Side-chain choices for a nanobody against a bacterial DUF2283 protein

Let's begin with the surface the binder covers. It belongs to a bacterial DUF2283 domain-containing protein, and it is made of beta strands and the loops between them. Acidic side chains are plentiful here, mixed with serines, a few basic residues, and the nonpolar faces of isoleucine, leucine and tyrosine.

Here is the target: MRVRVDQQADAIYLDLTGEKIESSEEVADGTILDYDRKSNMVGIEILDASKKTGEINTLQQMSLDVATFS

And here is the starting binder, a nanobody of 121 residues: QVQLVETGGGLVQPGGSLRLSCTASGFKFRRSYMNWVRQAPGKGLEWLSGISAISGEAYYADSVKGRFTISRDNAKNTLYLQMNSLQPDDTAVYFCARAKPSPDGPYFDYWGQGTQVTVSS

In silico complex, binder last:
């Protein structure tokens, strides 16, 4: 999974699978799901990201909390 | 109402270049995955390239990779295709189109009338 921040476009892209995008659909204002040929979700595009995450042009770090069970 | 209008086609010699434009109205162009598709005489539709709505990620069919470049200007609601090193088998009507997901795979729900590209000596 890759996270890409485009400060100029005020956008965040989550590349979930690395697979080619064949189509997309806006499911909420400024939230777009990307799909492969079989309609599996492969990405999420978030527009107006500073409105959703705070000031994006100064944001340079991200923390991930991952629960692991064995 | 949705409109997609392709321009920039014409006659070009082999090895030449053309830049196609597609102007969109009636839908949220900035939020749509946009594509170029062509149809050669007597043939079916061939997908050439697509570009994501926000990230700007571009995808290409193997037949055009390295020669064609897709781009978009969301402020102008315009999709572009820069075509270099054109050959006679690139002769076709070129369409811009929006693809939507469906259970049977993506389908093009909006596309234009097309612009003719002819590559000939």
């Amino acid at each position: 999974m890759r996270v890409r921040v485009d400060q100029q476009a005020d956008a965040i892209y989550l590349d979930l699978t690395g697979e080619k995008i064949e189509s997309s659909e806006e499911v909420a204002d400024g939230t777009i799901l990307d799909y492969d040929r079989k309609s599996n979700m492969v990405g999420i595009e978030i527009l107006d990201a500073s409105k959703k995450t705070g000031e994006i042009n100064t944001l340079q770090q991200m923390s991930l909390d991952v629960a692991t069970f064995s | 109402q949705v409109q997609l209008v392709e321009t920039g086609g014409g006659l070009v010699q082999p090895g030449g270049s053309l830049r196609l434009s597609c102007t969109a109205s009636g839908f949220k162009f900035r939020r749509s995955y946009m594509n170029w598709v062509r149809q050669a005489p007597g043939k079916g539709l061939e997908w050439l390239s697509g570009i994501s709505a926000i990230s700007g990620e571009a995808y290409y069919a193997d037949s055009v990779k390295g020669r064609f470049t897709i781009s978009r200007d969301n402020a102008k609601n315009t999709l572009y295709l820069q075509m270099n090193s054109l050959q006679p088998d690139d002769t076709a009507v070129y369409f811009c189109a929006r693809a939507k997901p469906s259970p049977d795979g993506p389908y093009f729900d909006y596309w234009g009338q097309g612009t003719q590209v002819t590559v000939s000596s």

Every structure and binding outcome here is computed rather than measured. Numbering runs sequentially along each chain, without an antibody scheme. We compare each variant with the baseline, meaning the best design so far. Mutations are always in the binder, whose three binding loops are CDR1, CDR2 and CDR3.

We start with Ser52Lys, in CDR2. Under this variant, interaction with the target is predicted to be disfavored. The serine only grazes target Ile21 and Glu45. Lysine might seem a natural partner for that glutamate, but the variant cannot be placed reliably on the target, so we have no new contacts to inspect. Perhaps a long side chain has no room here.

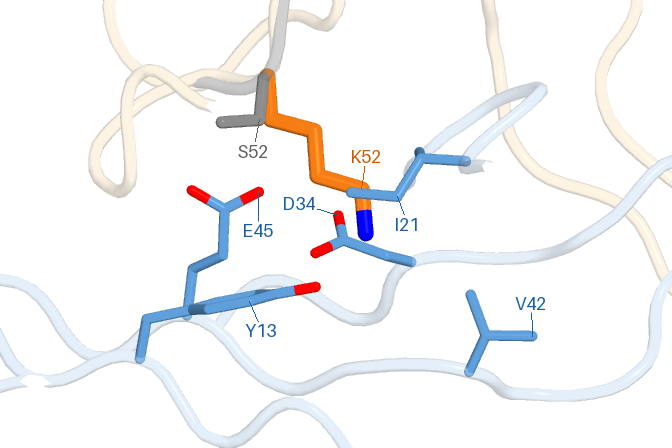
Ser52Lys is overlaid on the baseline pose, with the old side chain in gray, the new one in orange, and target residues including Ile21 and Glu45 in blue. Here and below, any dashes link polar atoms that lie close in one sampled model; the description keeps to bonds found in a majority of the models.

For Ser55Lys, in the same loop, the prediction is essentially no effect. Both residues rest against target Tyr13 and hydrogen bond to target Glu45 through their backbone. The lysine adds a salt bridge to target Asp15, but it also sits near the positive target Arg4, which loses its salt bridge to binder Glu57. These changes plausibly cancel, and we keep serine.

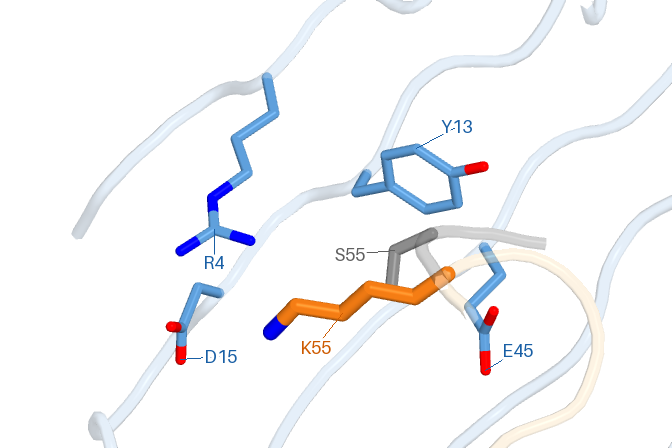
Ser55Lys is shown with target Arg4, Tyr13, Asp15 and Glu45.

Now take Tyr33Arg, in CDR1. The computed verdict is a loss. Tyrosine lies along target Ile21, Glu22 and Ser23 and hydrogen bonds to the backbone of that isoleucine. With arginine, no dependable arrangement of the complex emerges, so the cause is uncertain. A nearby glutamate is apparently not enough to make arginine welcome.

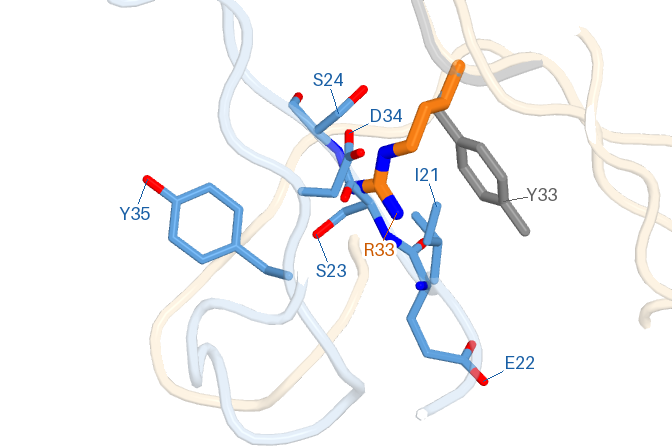
Tyr33Arg is overlaid on the baseline pose beside target Ile21, Glu22 and Ser23.

According to the model, Ala99Leu, in CDR3, probably lowers affinity for the target. Alanine's small side chain sits against target Ser23, whereas the leucine variant has no well-defined placement. Crowding is a reasonable guess, since leucine needs room for three more carbons. Our baseline is still the starting design.

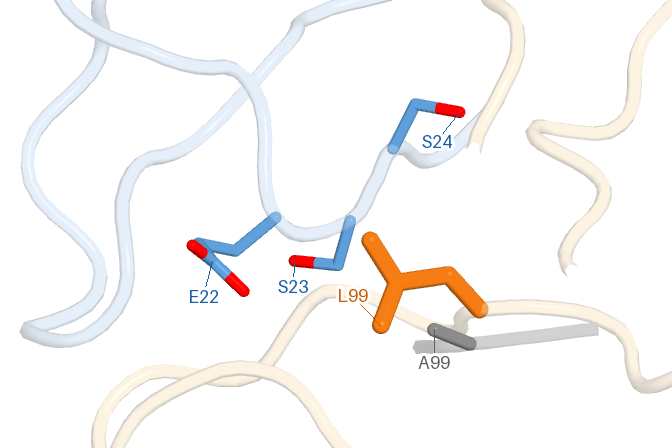
Ala99Leu is overlaid on the baseline pose beside target Glu22, Ser23 and Ser24.

With Gly56Phe, in CDR2, interaction with the target is expected to be favored. Neither the glycine nor the phenylalanine holds a steady target contact in this comparison, and the one addition is binder Glu57 settling against target Ile21. Replacing a flexible glycine may restrain the loop, but the contacts do not really explain the gain. Phe56 joins the baseline.

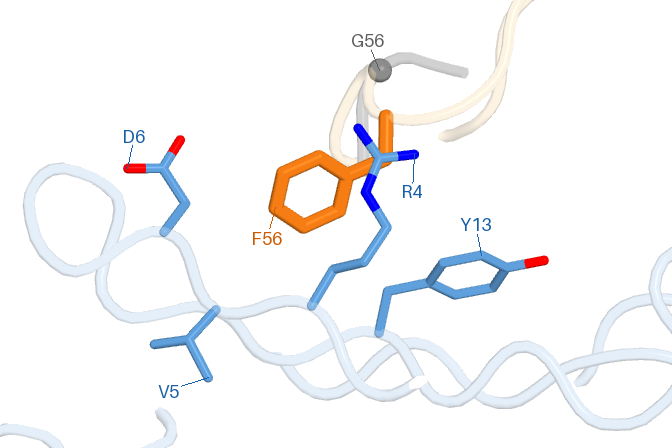
Gly56Phe is shown with target Arg4, Val5, Asp6 and Tyr13.

For Tyr59Val, also in CDR2, the prediction is unfavorable. Tyrosine covers target Lys20 and Ile21 and hydrogen bonds to the latter's backbone. Valine retains only the contact with Lys20, and binder Trp47, in the framework, loses its own contact with that lysine. This target loop seems to reward tyrosine's reach and hydrogen bonding, so tyrosine stays.

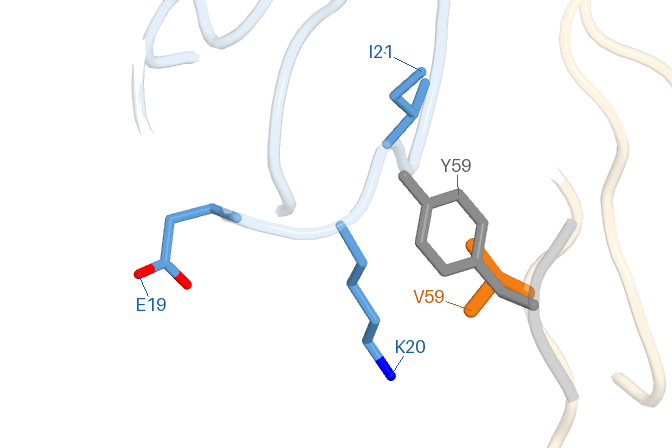
Tyr59Val is shown with target Glu19, Lys20 and Ile21.

Next is Ile54Ala, in CDR2. The computed verdict is a gain. Alanine gives up the isoleucine's packing against target Glu45 and Leu47, while preserving the backbone hydrogen bond to Glu45. Meanwhile, binder Phe56 gains contact with target Ala11 and Ile12. I would infer that trimming one side chain lets the nearby ring settle onto the strand. We carry Ala54 forward with Phe56.

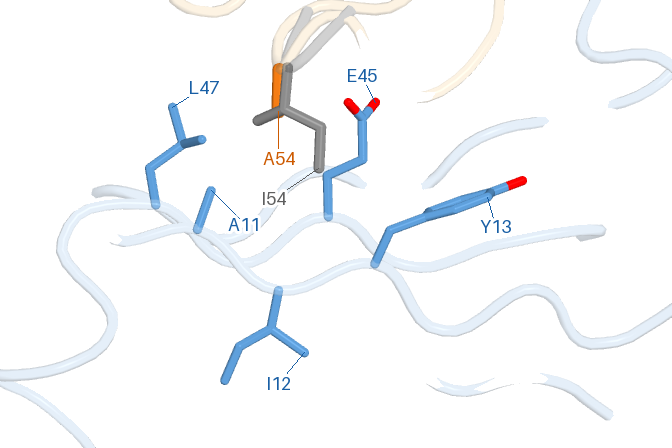
Ile54Ala is shown with target Ala11, Ile12, Glu45 and Leu47.

The model suggests that Pro106Lys, in CDR3, sharply lowers affinity. Proline rests against target Glu22 and Arg37. Lysine keeps the Glu22 contact and even forms a salt bridge there, but the Arg37 contact goes, and binder Pro101 parts from target Ser24. Proline's ring restricts the backbone, and the loop shape it supports may be worth much more than a new charge pair.

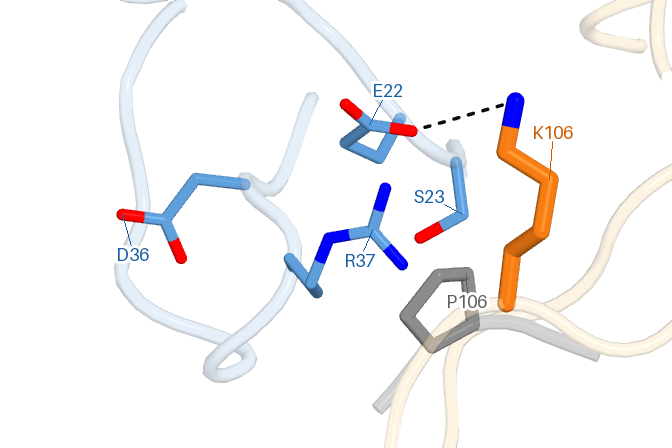
Pro106Lys is shown with target Glu22, Ser23, Asp36 and Arg37.

Under Pro101Tyr, in the same loop, predicted binding is about unchanged. Proline touches target Ser23, Ser24, Glu25 and Tyr35. Tyrosine packs against the last two and target Ser39, and its backbone hydrogen bonds to that of Ser24. Binder Pro103 and Gly105 gain backbone hydrogen bonds to target Ser39, while binder Ala99 leaves target Ser23. It looks like an even trade, and the baseline keeps proline.

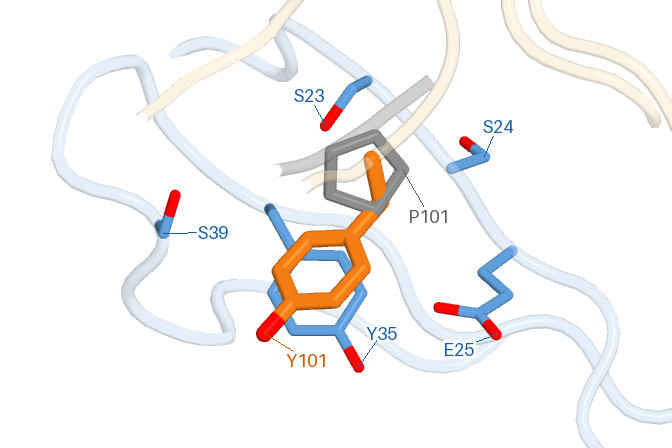
Pro101Tyr is shown with target Ser24, Glu25, Tyr35 and Ser39.

For Tyr33Asn, back in CDR1, the prediction is little effect. Of the tyrosine's contacts with target Ile21, Glu22 and Ser23, asparagine keeps only the last. In possible compensation, target Glu45 gains a hydrogen bond from binder Ser52 and packing from binder Ala54. So the ring appears dispensable, even though arginine is a poor replacement. With nothing gained, Tyr33 remains.

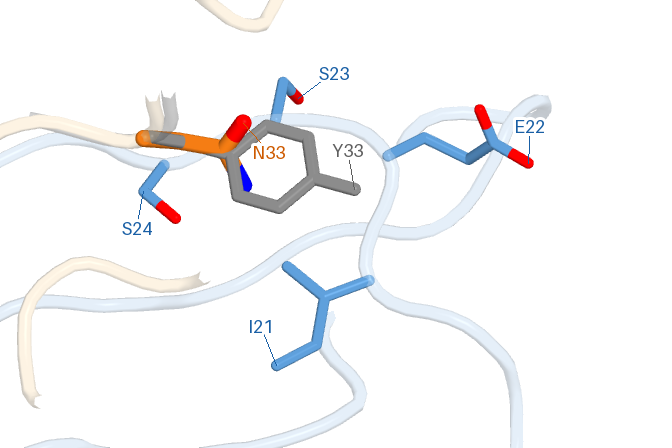
Tyr33Asn is shown with target Ile21, Glu22, Ser23 and Ser24.

Consider Pro106Ser, in CDR3. The modelled verdict is a loss. Where proline fits against target Glu22 and Arg37, serine merely brushes them and target Ser23. The penalty is smaller than with lysine, but two quite different replacements now point toward the value of proline's packing, its rigidity, or both.

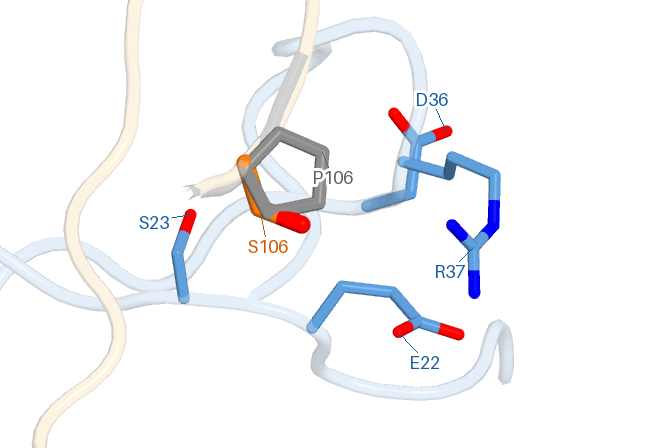
Pro106Ser is shown with target Glu22, Ser23 and Arg37.

Per the model, Arg31Ala, in CDR1, probably boosts affinity. That is striking, because arginine forms salt bridges with target Glu26, Asp29 and Asp48. Alanine loses them all, along with a contact to target Leu47, though it still touches target Glu26 and Ile32. But look at the neighbors: binder Lys28 and Arg30 both gain salt bridges to target Asp29, and Lys28 now packs against target Glu26. The bulky arginine may have been keeping them from the acidic patch. Ala31 enters the baseline alongside Ala54 and Phe56.

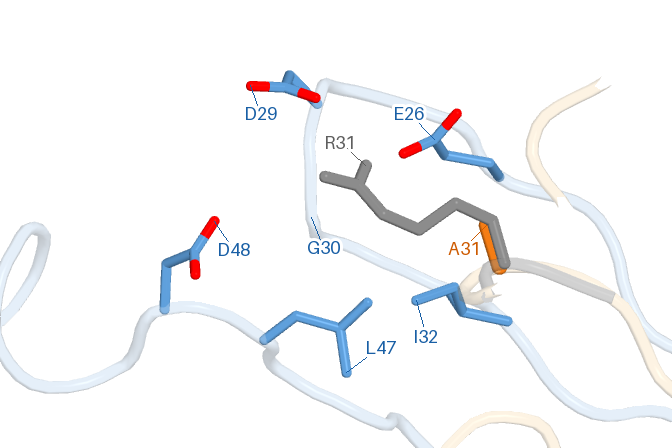
Arg31Ala is shown with target Glu26, Asp29, Ile32, Leu47 and Asp48.

With Pro103Gly, in CDR3, the interaction is predicted to be disfavored. Proline has only a glancing contact with target Ser39. Glycine makes a backbone hydrogen bond to that serine, but binder Ser102 loses its own, and binder Pro101 loses contact with target Ser24. Glycine's extra freedom may loosen the loop, and we leave this mutation behind.

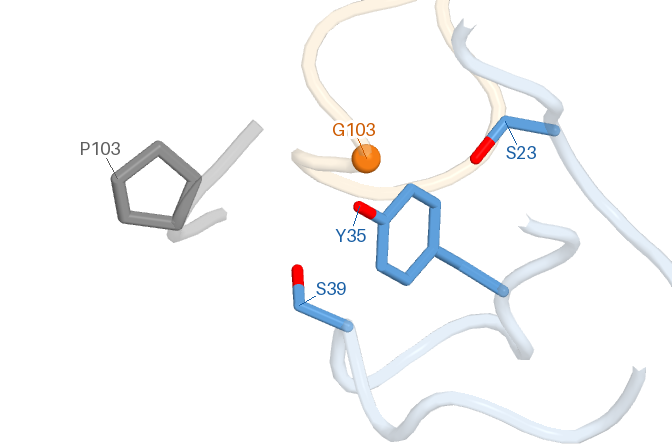
Pro103Gly is shown with the baseline binder overlaid on the variant's pose, beside target Ser23, Tyr35 and Ser39.

For Phe56Tyr, in CDR2, the prediction is strongly unfavorable. In the current baseline, phenylalanine nestles among target Arg4, Val5, Asp6, Ala11, Ile12 and Tyr13, with a backbone hydrogen bond to Arg4. Tyrosine keeps that bond and adds others to the backbones of Asp6 and Ala11, yet loses contact with Val5 and Ile12. Farther away, binder Lys100 gains a salt bridge to target Glu25, and binder Arg30 loses one to target Asp29. A likely reading is that the added hydroxyl keeps the ring from seating fully, and that its hydrogen bonds do not repay the cost of leaving water.

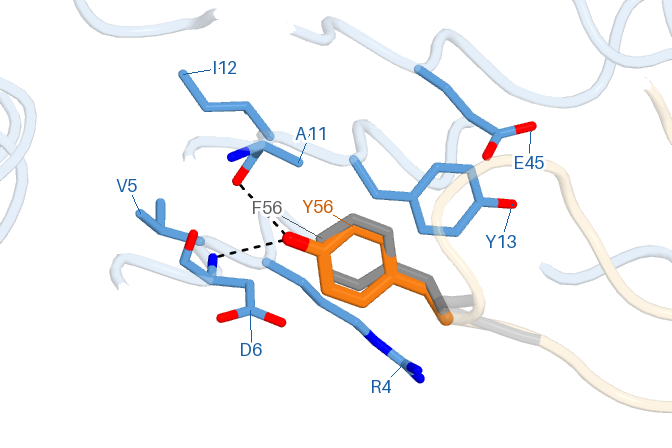
Phe56Tyr is shown with target Arg4, Val5, Asp6, Ala11, Ile12 and Tyr13.

We turn to Pro101Ile, in CDR3. The computed verdict is a loss. Isoleucine touches target Tyr35 and Ser39 but gives up proline's contacts with target Ser23, Ser24 and Glu25, while binder Trp47 separates from target Lys20. Recall that tyrosine, which is tolerated here, stays engaged with Ser24 and Glu25. Holding that strand may be what this position needs.

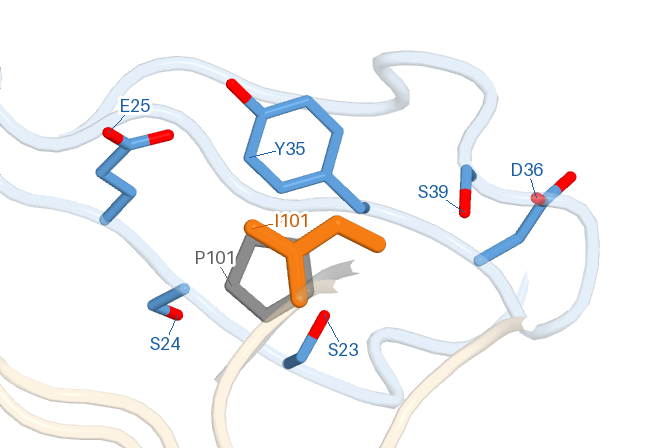
Pro101Ile is shown with target Ser23, Ser24, Glu25, Tyr35 and Ser39.

By the model's estimate, Ala53Lys, in CDR2, greatly lowers affinity. The alanine's backbone hydrogen bonds to target Glu45, and the lysine variant yields no trustworthy complex. As at binder position 52, I suspect that the loop lies too close to the target to accommodate lysine, however suitable its charge appears.

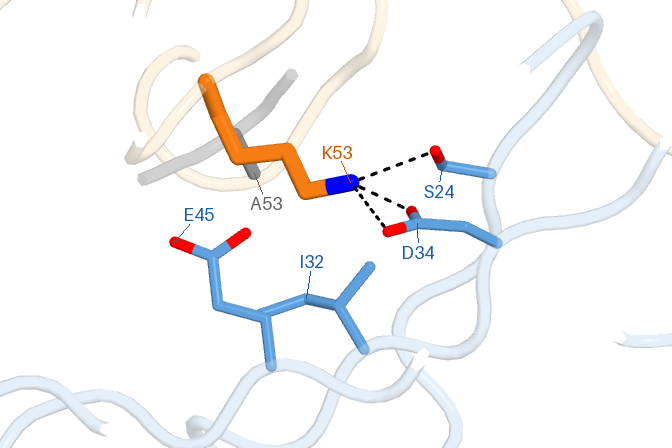
Ala53Lys is shown with target Ser24, Ile32, Asp34 and Glu45.

Under Lys28Asp, in CDR1, the interaction is expected to be largely unaffected. Lysine packs against target Glu26 and forms salt bridges with it and target Asp29. Aspartate loses these and puts a negative charge near both. The contacts do not explain why this costs so little, although salt bridges exposed to water often contribute little. We retain Lys28.

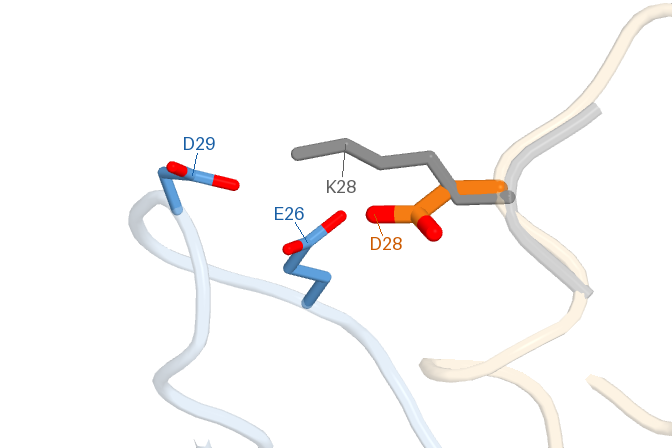
Lys28Asp is shown with target Glu26 and Asp29.

For Pro103Asn, in CDR3, the prediction is no appreciable effect. Proline's faint contact with target Ser39 disappears, and asparagine finds no lasting partner. Proline itself therefore seems unnecessary here, which fits the idea that glycine's difficulty is flexibility. The baseline is unchanged.

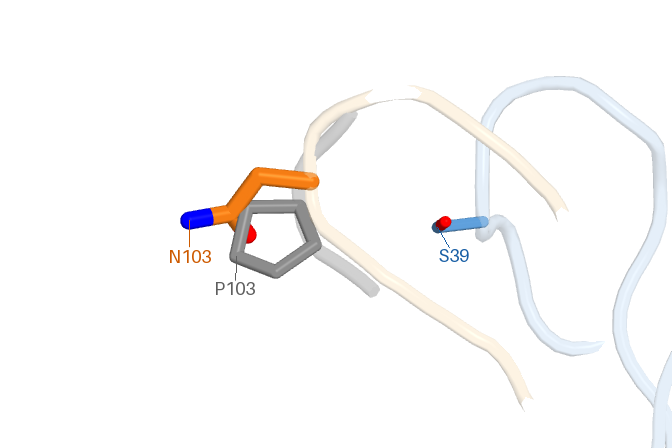
Pro103Asn is shown with target Ser39.

The best design in this series thus carries Arg31Ala, Ile54Ala and Gly56Phe. It ranks far above the start in predicted binding, and its interface is modelled with confidence.

Here is its sequence: QVQLVETGGGLVQPGGSLRLSCTASGFKFRASYMNWVRQAPGKGLEWLSGISAASFEAYYADSVKGRFTISRDNAKNTLYLQMNSLQPDDTAVYFCARAKPSPDGPYFDYWGQGTQVTVSS

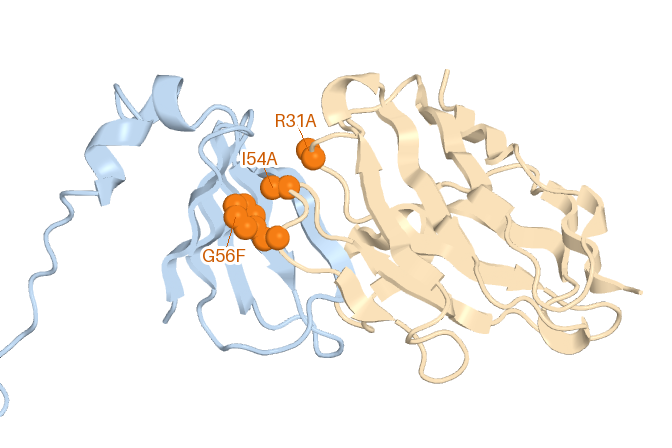
The whole final complex is shown with the target in pale blue, the binder in pale orange, and the side chains from Arg31Ala, Ile54Ala and Gly56Phe as orange spheres.

So what does this target want from a binder? In CDR2, the predictions favor phenylalanine at position 56, seated against the target strands bearing Val5 and Ile12. They favor small residues at binder positions 52 to 54, where the backbone hydrogen bonds to target Glu45, and tyrosine at 59 to reach target Lys20 and Ile21. In CDR1, they prefer alanine to arginine at 31, with binder Arg30 pairing with the nearby acids. In CDR3, they favor alanine at 99, proline at 106, and proline or tyrosine at 101 to hold the target strand around Ser24. Binder positions 28, 33, 55 and 103 each allow some latitude.

The predictions argue most strongly against tyrosine at binder position 56 and lysine at 53 or 106. They also disfavor lysine at 52, arginine at 33, valine at 59, leucine at 99, isoleucine at 101, glycine at 103 and serine at 106. Acidic as this surface is, no added lysine or arginine improves predicted binding. What the predictions appear to favor is a close fit, with loops that hold their shape and side chains that leave room for their neighbors.